# Walking Through Changes to a Nanobody Against a Nudix Hydrolase Domain-Containing Protein

The target is a Nudix hydrolase domain-containing protein from Bacteria, and the binder is a nanobody.

Target sequence: MTPRVSCVFVCHDGGGEILLAKRSVRARDEPGTWDTGAGALEFGETFEQAVTREVGEEYGTAAHAIELLGVRNVLRPGSHWVALVFSVRVERAAVVNGEPHKFDELGWFRLDALPHPLHSQLPASLALLSRPAQG

Starting nanobody sequence: EVQLVESGGGTVQPGGSLRLSCEVSGTGLEILKMGWDRQAPGKQRELVATIRSNGEIKYADSVKGRFAISRDKDKNTVYLEMNNLKPEDTAVYYCDVQHKRLGSTIFRNSWGQGTQVTVSS

Backbone model:
Amino acid sequence: MTPRVSCVFVCHDGGGEILLAKRSVRARDEPGTWDTGAGALEFGETFEQAVTREVGEEYGTAAHAIELLGVRNVLRPGSHWVALVFSVRVERAAVVNGEPHKFDELGWFRLDALPHPLHSQLPASLALLSRPAQG
Amino acid sequence: EVQLVESGGGTVQPGGSLRLSCEVSGTGLEILKMGWDRQAPGKQRELVATIRSNGEIKYADSVKGRFAISRDKDKNTVYLEMNNLKPEDTAVYYCDVQHKRLGSTIFRNSWGQGTQVTVSS
Repeated sequence: MTPRVSCVFVCHDGGGEILLAKRSVRARDEPGTWDTGAGALEFGETFEQAVTREVGEEYGTAAHAIELLGVRNVLRPGSHWVALVFSVRVERAAVVNGEPHKFDELGWFRLDALPHPLHSQLPASLALLSRPAQG
Repeated sequence: EVQLVESGGGTVQPGGSLRLSCEVSGTGLEILKMGWDRQAPGKQRELVATIRSNGEIKYADSVKGRFAISRDKDKNTVYLEMNNLKPEDTAVYYCDVQHKRLGSTIFRNSWGQGTQVTVSS
């Protein structure tokens, strides 16, 4: 059994709000919680290719200014993910729910006014937006 | 709230045609995207076709060239013209609408109850 690689993308509008999606009530894990988008890195993809593909699939829009924020090694019973977490700029007006069977709602939120409940991994991903030792 | 009224399903022979329609209503409603999903027995629901409020259209590869989606803005009605139907098109077809209330930053999807399309020889 091999660790899998996930590309997690924190999409933002450049104006202080991030895009979150409410996981379907039918989700196999953590239904009804708010999270970023994510998808598995596929064989032969660069990170930019994977993020661009997944943002297009999930949010129906182009991805800009893709920046790696950090890497998380996520071990849970029965799964092992290496999560690459990216900041991604998207055009707010171009966003749609591209996967309405996976997400019940989408929304724009300020970091100090997040919706509830949050996916268990979301706080750790968002913590990477705060860079240590910024000087 | 949002109400969706679907019509146009039925049974046809291979090579036949059907036209689905879905009328969407609700007060204070902004529609961002309309479309059709389908679910065959034992399969996952899949996107068939969408039309965004800006006019952009997408189709699943399996239906390109055979299906055509269109919209009547005056009635908030979306149509799916299905031509050259094949047995693999047999499924329940759901109207799929992405919407928000005016002034909201949260948007959500609503689906119709579905209409059966059966393609049998």

Every structure here is a computed model, and the direction of each change in binding is likewise a computational prediction that no measurement has confirmed. Residues are numbered sequentially along each chain, not by an antibody numbering scheme.

## 1. p.Gln98Pro

The first variant changes Gln98, in the binder's CDR3 loop, to proline. The running best is the starting design, whose modelled placement on the target is too uncertain to say what Gln98 touches.

The binder with p.Gln98Pro is predicted to be a weaker hit than the running best, so Gln98 stays. Pro98 has no reliable placement either, so the contacts cannot explain the result. One plausible factor is that proline swaps a flexible, polar side chain for a rigid ring that cannot hydrogen-bond.

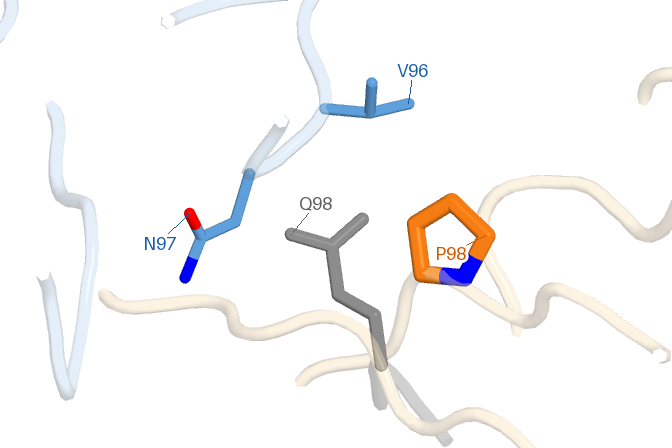
Close-up of p.Gln98Pro near the target's Val96 and Asn97, with the old side chain in gray, the new one in orange and the target's residues in blue. Dashes in these pictures mark polar contacts in a single prediction; the text follows the consensus of the predictions, so the two can differ.

## 2. p.Arg52Lys

This variant changes Arg52, in the binder's CDR2 loop, to lysine. In the running best, its contacts are still unresolved.

p.Arg52Lys, applied to this binder, is predicted to yield a binder of the target equivalent to the running best. It is not carried forward. The model does place the new residue: the Lys52 side chain hydrogen-bonds to the backbone of the target's Gly60 and rests against the target's Val96. Both residues are long and positively charged, which may be why the exchange costs so little.

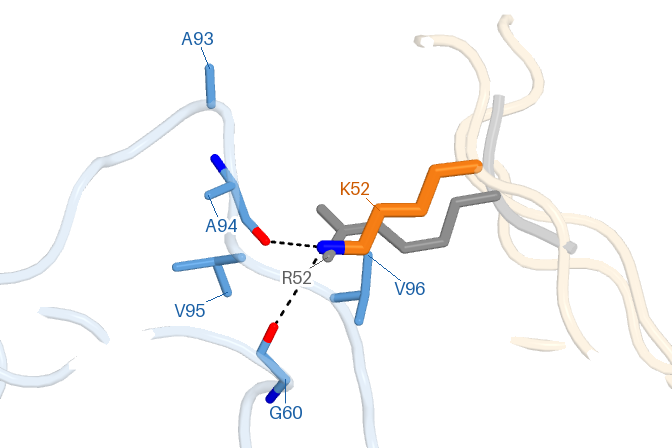
Close-up of p.Arg52Lys with the target's Gly60, Ala93, Ala94, Val95 and Val96.

## 3. p.Thr105Glu

Here Thr105, in CDR3, becomes glutamate. The running best gives no dependable view of what Thr105 contacts.

If p.Thr105Glu is introduced, the predicted verdict for binding is impairment, and threonine is kept. Glu105 in the binder has no trustworthy position, so there are no contacts to point to. Glutamate is larger than threonine and adds a negative charge, and either property might be unwelcome here.

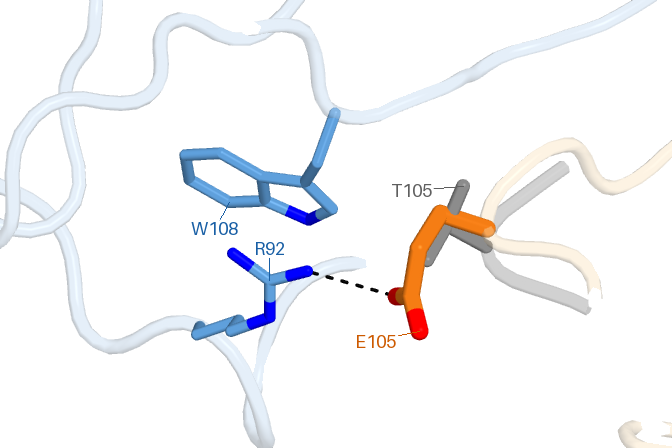
Close-up of p.Thr105Glu with the target's Arg92 and Trp108.

## 4. p.Ile106Phe/p.Phe107Asp

Two neighbouring CDR3 residues change together: Ile106 to phenylalanine and Phe107 to aspartate. Neither original residue has a settled position against the target in the running best.

A double change in CDR3, p.Ile106Phe/p.Phe107Asp in the binder is predicted to weaken binding to the target, and it is dropped. The model remains unsure of the placement, so nothing can be read from contacts. Trading the greasy, aromatic Phe107 for a charged aspartate is a drastic switch and may contribute, but the pair does not show which change matters.

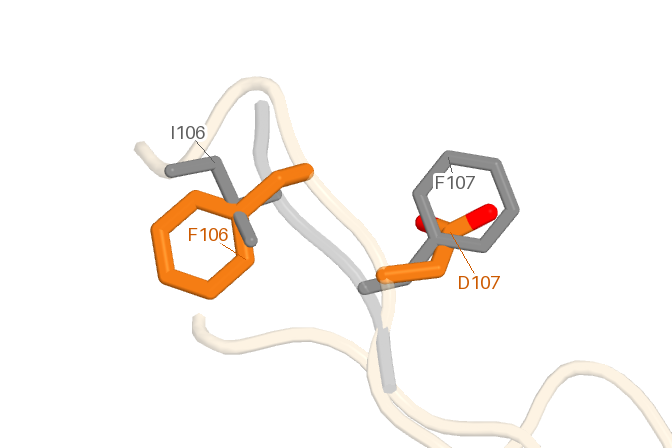
Close-up of p.Ile106Phe/p.Phe107Asp, with the old binder laid onto the new pose and no target residue close enough to be drawn.

## 5. p.Ile106Phe/p.Asn109Leu

This variant again changes Ile106 to phenylalanine, now together with Asn109 to leucine, also in CDR3. The contacts of both original residues remain undefined in the running best.

What p.Ile106Phe/p.Asn109Leu does, basically, is reduce predicted binding, so both original residues stay. The new side chains have no reliable placement, and the contacts explain nothing. Both replacements are bulkier than what they replace, so crowding is possible, though the two effects cannot be separated.

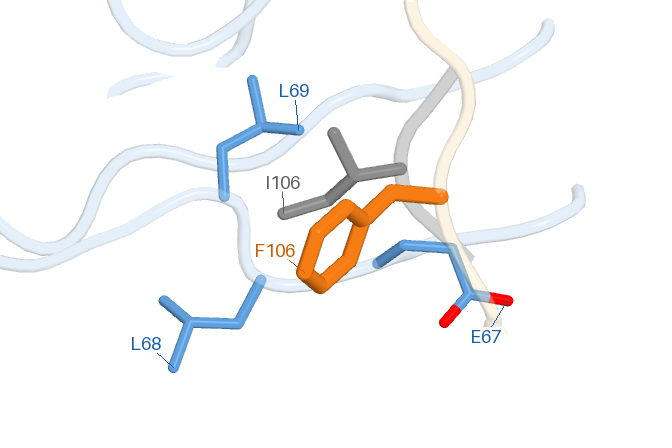
Close-up of p.Ile106Phe, with the old binder laid onto the new pose, near the target's Glu67, Leu68 and Leu69.

## 6. p.Leu32Ile/p.Arg108Lys

Two changes in different loops are tried together: Leu32 to isoleucine in CDR1, and Arg108 to lysine in CDR3. The running best still offers no clear contacts for either residue.

The binder with p.Leu32Ile/p.Arg108Lys is predicted to be a stronger hit than the running best, and it becomes the new running best. Ile32 makes only slight contact with the target's Val95 and Val96, while Lys108 lies against the target's Glu105. Opposite charges suit that last pairing, but arginine is positive too, so charge alone does not explain the gain. Nor can the credit be divided between the two changes.

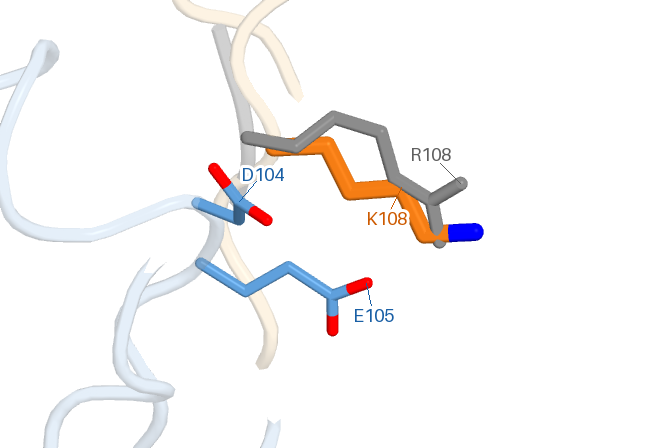
Close-up of p.Arg108Lys with the target's Asp104 and Glu105.

## 7. p.Arg52Gly

Arg52 in CDR2 is changed to glycine. In the running best, which now has a readable interface, the Arg52 side chain hydrogen-bonds to the backbone of the target's Gly60 and Ala94 and sits against Val96.

p.Arg52Gly, applied to this binder, is predicted to yield a much looser binder of the target, so arginine remains. No dependable placement survives for Gly52. The likely reason is simple: glycine has no side chain with which to make any of those contacts.

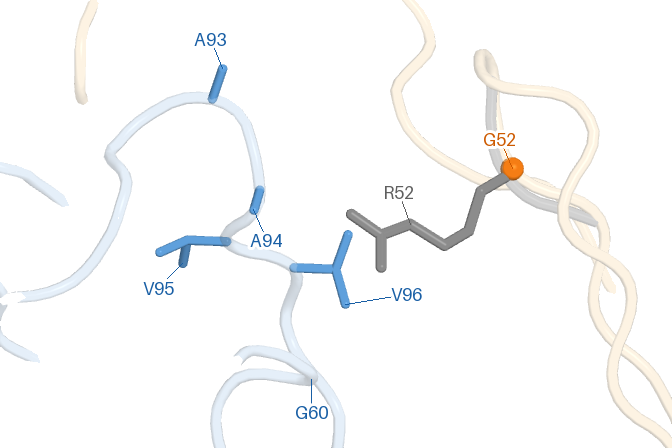
Close-up of p.Arg52Gly, with the variant laid onto the earlier design's pose, near the target's Gly60, Ala93, Ala94, Val95 and Val96.

## 8. p.Asn109Leu

Asn109 in CDR3 changes to leucine, this time alone. In the running best, Asn109 hydrogen-bonds with the target's Asn97 and packs against Pro100.

If p.Asn109Leu is introduced, the predicted verdict for binding is severe impairment, and asparagine is kept. The modelled placement becomes unreliable, so no new contacts can be compared. Leucine cannot make the side-chain hydrogen bond to Asn97 and is also bulkier, but this result does not tell us which difference matters.

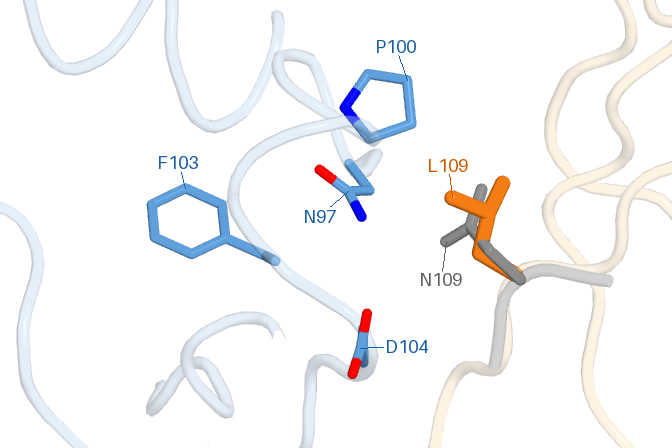
Close-up of p.Asn109Leu with the target's Asn97, Pro100, Phe103 and Asp104.

## 9. p.Lys33Arg/p.Lys108Asn

Two lysines change: Lys33 in CDR1 to arginine, and Lys108 in CDR3 to asparagine. In the running best, the Lys33 side chain hydrogen-bonds to the backbone of the target's Asn97, and Lys108 rests on the target's Glu105.

A paired change in CDR1 and CDR3, p.Lys33Arg/p.Lys108Asn in the binder is predicted to weaken binding to the target, and it is set aside. The whole pose shifts. Arg33 just grazes Val96, and Asn108 hydrogen-bonds with Asn97 and with the backbone of Asp104. The binder's Phe107 moves onto the target's Leu19 and Gly107, while Arg52 loses its contacts with Gly60, Ala94 and Val96. Losing that Arg52 anchor probably outweighs the new contacts, though which change causes the shift is unknown.

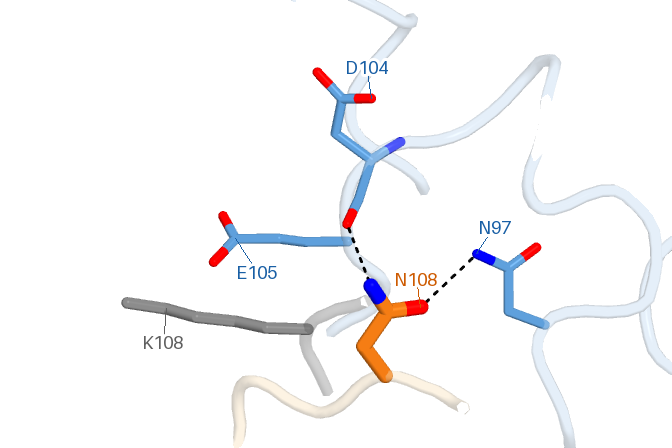
Close-up of p.Lys108Asn with the target's Asn97, Asp104 and Glu105.

## 10. p.Gln98Thr

Gln98 in CDR3 changes to threonine. In the running best, its side chain lies against the target's Val96 and Asn97 and hydrogen-bonds to the backbone of Asn97.

What p.Gln98Thr does, basically, is reduce predicted binding by a large margin, so glutamine stays. Thr98 has no dependable placement. Threonine can hydrogen-bond, but it is shorter than glutamine and perhaps cannot reach the same partner.

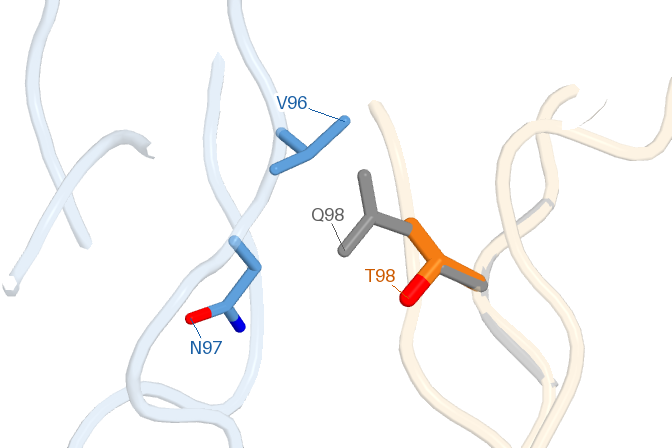
Close-up of p.Gln98Thr, with the variant laid onto the earlier design's pose, near the target's Val96 and Asn97.

## 11. p.Ile106Phe/p.Asn109Gln

Two CDR3 changes are combined: Ile106 to phenylalanine and Asn109 to glutamine. In the running best, Ile106 packs on the target's Glu105 and Phe109, while the binder's Asn109 hydrogen-bonds with Asn97 and touches Pro100.

The binder with p.Ile106Phe/p.Asn109Gln is predicted to be a far weaker hit than the running best, and neither change is kept. The interface can no longer be modelled with confidence. Both new side chains are larger than the old ones, so a lack of room is a reasonable guess, but the pair does not reveal which one does the harm.

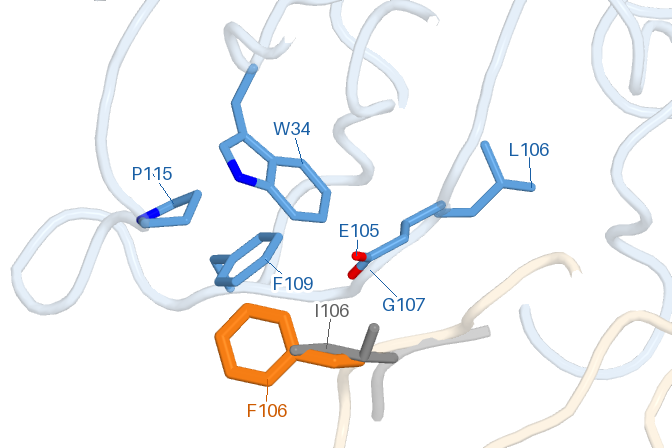
Close-up of p.Ile106Phe with the target's Trp34, Glu105, Leu106, Gly107, Phe109 and Pro115.

## 12. p.Asn109Val

Asn109 in CDR3 changes to valine. As before, the original residue hydrogen-bonds with the target's Asn97 and packs against Pro100.

p.Asn109Val, applied to this binder, is predicted to yield a tighter binder of the target, and it becomes the new running best. Val109 gives up the bond to Asn97 but keeps its contact with Pro100, and its backbone now hydrogen-bonds with the backbone of the target's Asp104. A compact, nonpolar side chain probably suits the proline surface. Leucine is nonpolar too, but larger, which may be why it fares so differently.

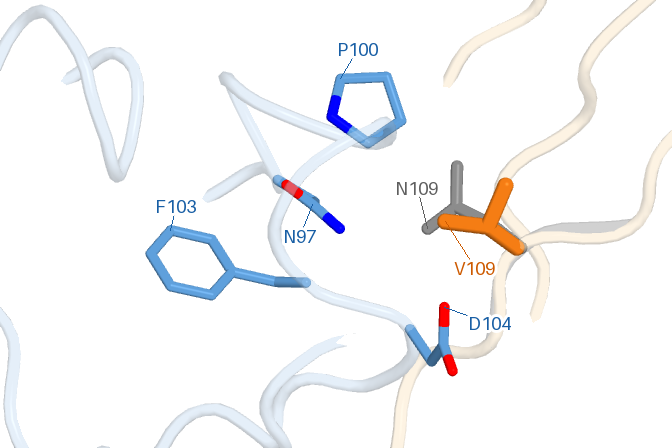
Close-up of p.Asn109Val with the target's Asn97, Pro100, Phe103 and Asp104.

## 13. p.Arg52Lys

The arginine-to-lysine change at position 52 in CDR2 returns on the updated design. Arg52 here hydrogen-bonds through its side chain to the backbone of the target's Gly60 and Ala94, and packs on Val96.

If p.Arg52Lys is introduced, the predicted verdict for binding is impairment, so arginine is retained. Lys52 keeps the bond to Gly60 and the contact with Val96 but loses the bond to Ala94. Lysine has fewer hydrogen-bonding groups than arginine, which may make it harder to hold both partners.

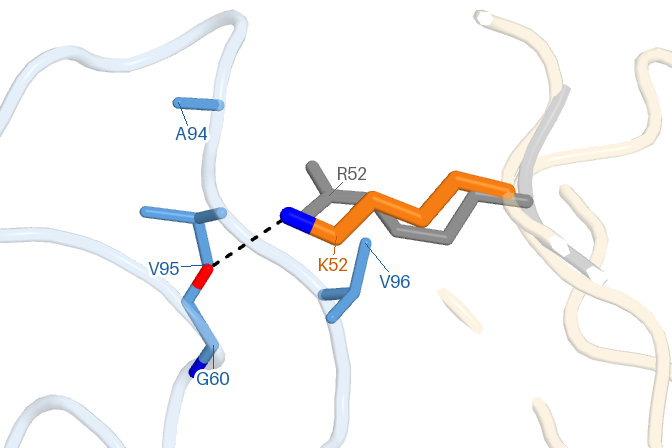
Close-up of p.Arg52Lys with the target's Gly60, Ala94, Val95 and Val96.

## 14. p.Ile106Val/p.Val109Thr

Two CDR3 changes come together: Ile106 to valine and Val109 to threonine. In the running best, Ile106 packs on the target's Glu105. Val109 packs on Pro100 and shares a backbone-to-backbone hydrogen bond with Asp104.

A double change in CDR3, p.Ile106Val/p.Val109Thr in the binder is predicted to weaken binding to the target, and it is not adopted. Yet the contacts look fuller. Val106 reaches the target's Glu105 and Phe109, Thr109 adds a hydrogen bond with Asn97 while keeping the old contacts, and the binder's Phe107 gains Val95 and Val96. The contacts therefore do not explain the loss, a reminder that more of them need not mean a better prediction.

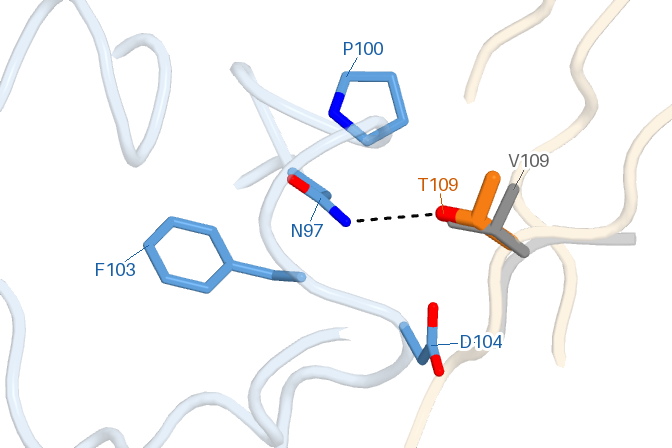
Close-up of p.Val109Thr with the target's Asn97, Pro100, Phe103 and Asp104.

## 15. p.Lys33Ala

Lys33 in CDR1 changes to alanine. In the running best, Lys33 packs on the target's Val96, and its side chain hydrogen-bonds to the backbone of Asn97.

What p.Lys33Ala does, basically, is boost predicted binding, and it becomes the new running best. Ala33 only brushes Val96, and the bond to Asn97 is gone. The gain despite fewer contacts suggests that a small, nonpolar side chain sits more comfortably beside valine than a charged one does.

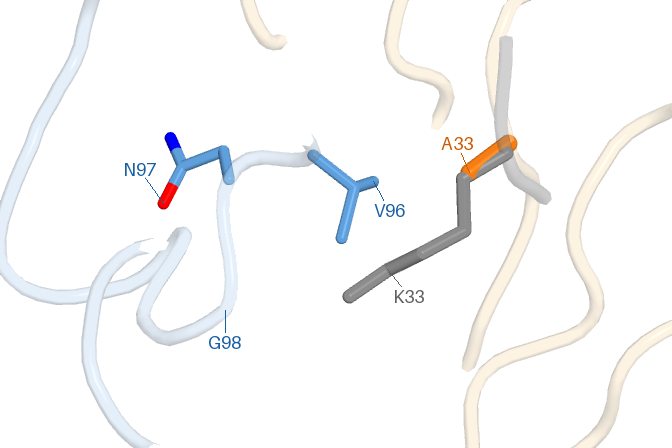
Close-up of p.Lys33Ala with the target's Val96, Asn97 and Gly98.

## 16. p.Arg52Lys

The same CDR2 change is tried on the newest design. Arg52 again hydrogen-bonds to the backbone of the target's Gly60 and Ala94 and packs on Val96.

The binder with p.Arg52Lys is predicted to be a comparable hit to the running best, so arginine stays in place. This time Lys52 reproduces every one of those contacts, including the bond to Ala94, which plausibly explains the near-tie.

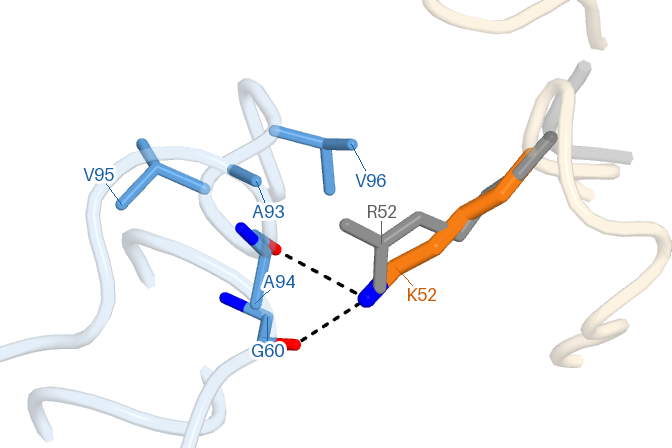
Close-up of p.Arg52Lys with the target's Gly60, Ala93, Ala94, Val95 and Val96.

## 17. p.Phe107Gln/p.Lys108His

Two adjacent CDR3 residues change: Phe107 to glutamine and Lys108 to histidine. In the running best, Phe107 packs on the target's Val95 and shares a backbone-to-backbone hydrogen bond with Leu106, while Lys108 lies against Glu105.

p.Phe107Gln/p.Lys108His, applied to this binder, is predicted to yield a binder of the target equivalent to the running best, and it is not carried forward. Gln107 keeps the backbone bond and packs on Leu106 instead of Val95. His108 still rests on Glu105, though the binder's Thr105 loses its side-chain hydrogen bond to the backbone of Trp108. The preserved contacts may offset the lost ones, but the separate effects are hidden.

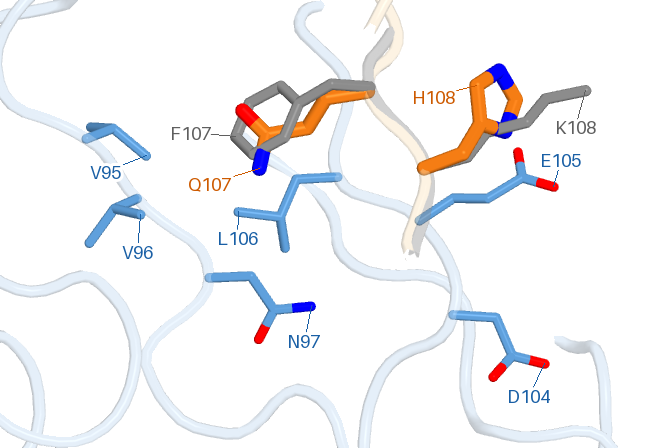
Close-up of p.Phe107Gln/p.Lys108His with the target's Val95, Val96, Asn97, Asp104, Glu105 and Leu106.

## The final design

The overall best is the design reached with p.Lys33Ala. Relative to the start it carries p.Leu32Ile/p.Lys33Ala/p.Arg108Lys/p.Asn109Val, and it is predicted to bind far better, with a confidently modelled interface.

Final nanobody sequence: EVQLVESGGGTVQPGGSLRLSCEVSGTGLEIIAMGWDRQAPGKQRELVATIRSNGEIKYADSVKGRFAISRDKDKNTVYLEMNNLKPEDTAVYYCDVQHKRLGSTIFKVSWGQGTQVTVSS

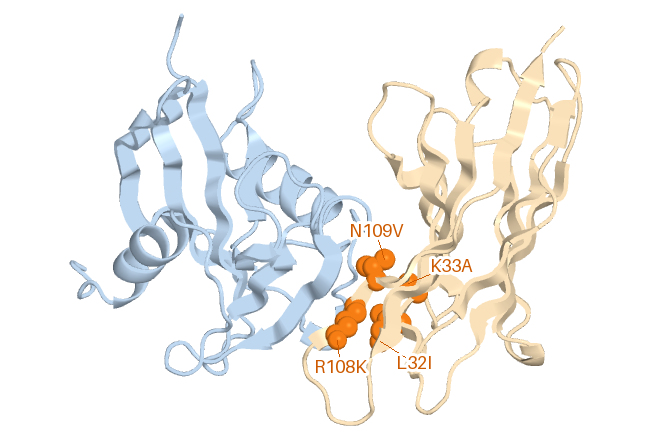
The whole final complex, with the target in pale blue, the binder in pale orange and the side chains that differ from the start as orange spheres.

## What this target wants from a binder

The predictions favor a long, positively charged side chain at position 52, able to hydrogen-bond to the backbone of the target's Gly60 and Ala94 while resting on Val96. Arginine is the steadier choice; lysine comes close when it keeps both bonds. Glycine is the one to avoid.

At position 98, they favor glutamine, long and polar enough to reach the backbone of Asn97. Proline and threonine both fare worse. Position 109 favors compact, nonpolar valine against Pro100. Leucine is strongly disfavored there, while glutamine and threonine appear only in losing pairs, so their own effects remain uncertain.

At position 33, small and nonpolar alanine is preferred over lysine beside Val96. Position 108 can place lysine or histidine against the acidic Glu105, although neither was tested alone. Ile106 packs on Glu105 and Phe109 and is best left as it is: phenylalanine there loses in every pairing, though never tested by itself. Phe107 may tolerate glutamine, while aspartate is a doubtful choice. Thr105 bonds to Trp108 through both backbone and side chain, and glutamate in its place is disfavored.

Around this core, the binder's Leu47, Asp96 and Trp111 pack on Pro100, with Trp111 also touching His101. Arg45 packs on His101 too, but lies near the target's Arg26, a like-charge pairing that might be worth relieving. None of these four was varied, so their importance is inferred from the model alone.

The broader lesson is to protect the well-placed anchors, match size and polarity to the local surface, and not judge a change by how many contacts it adds.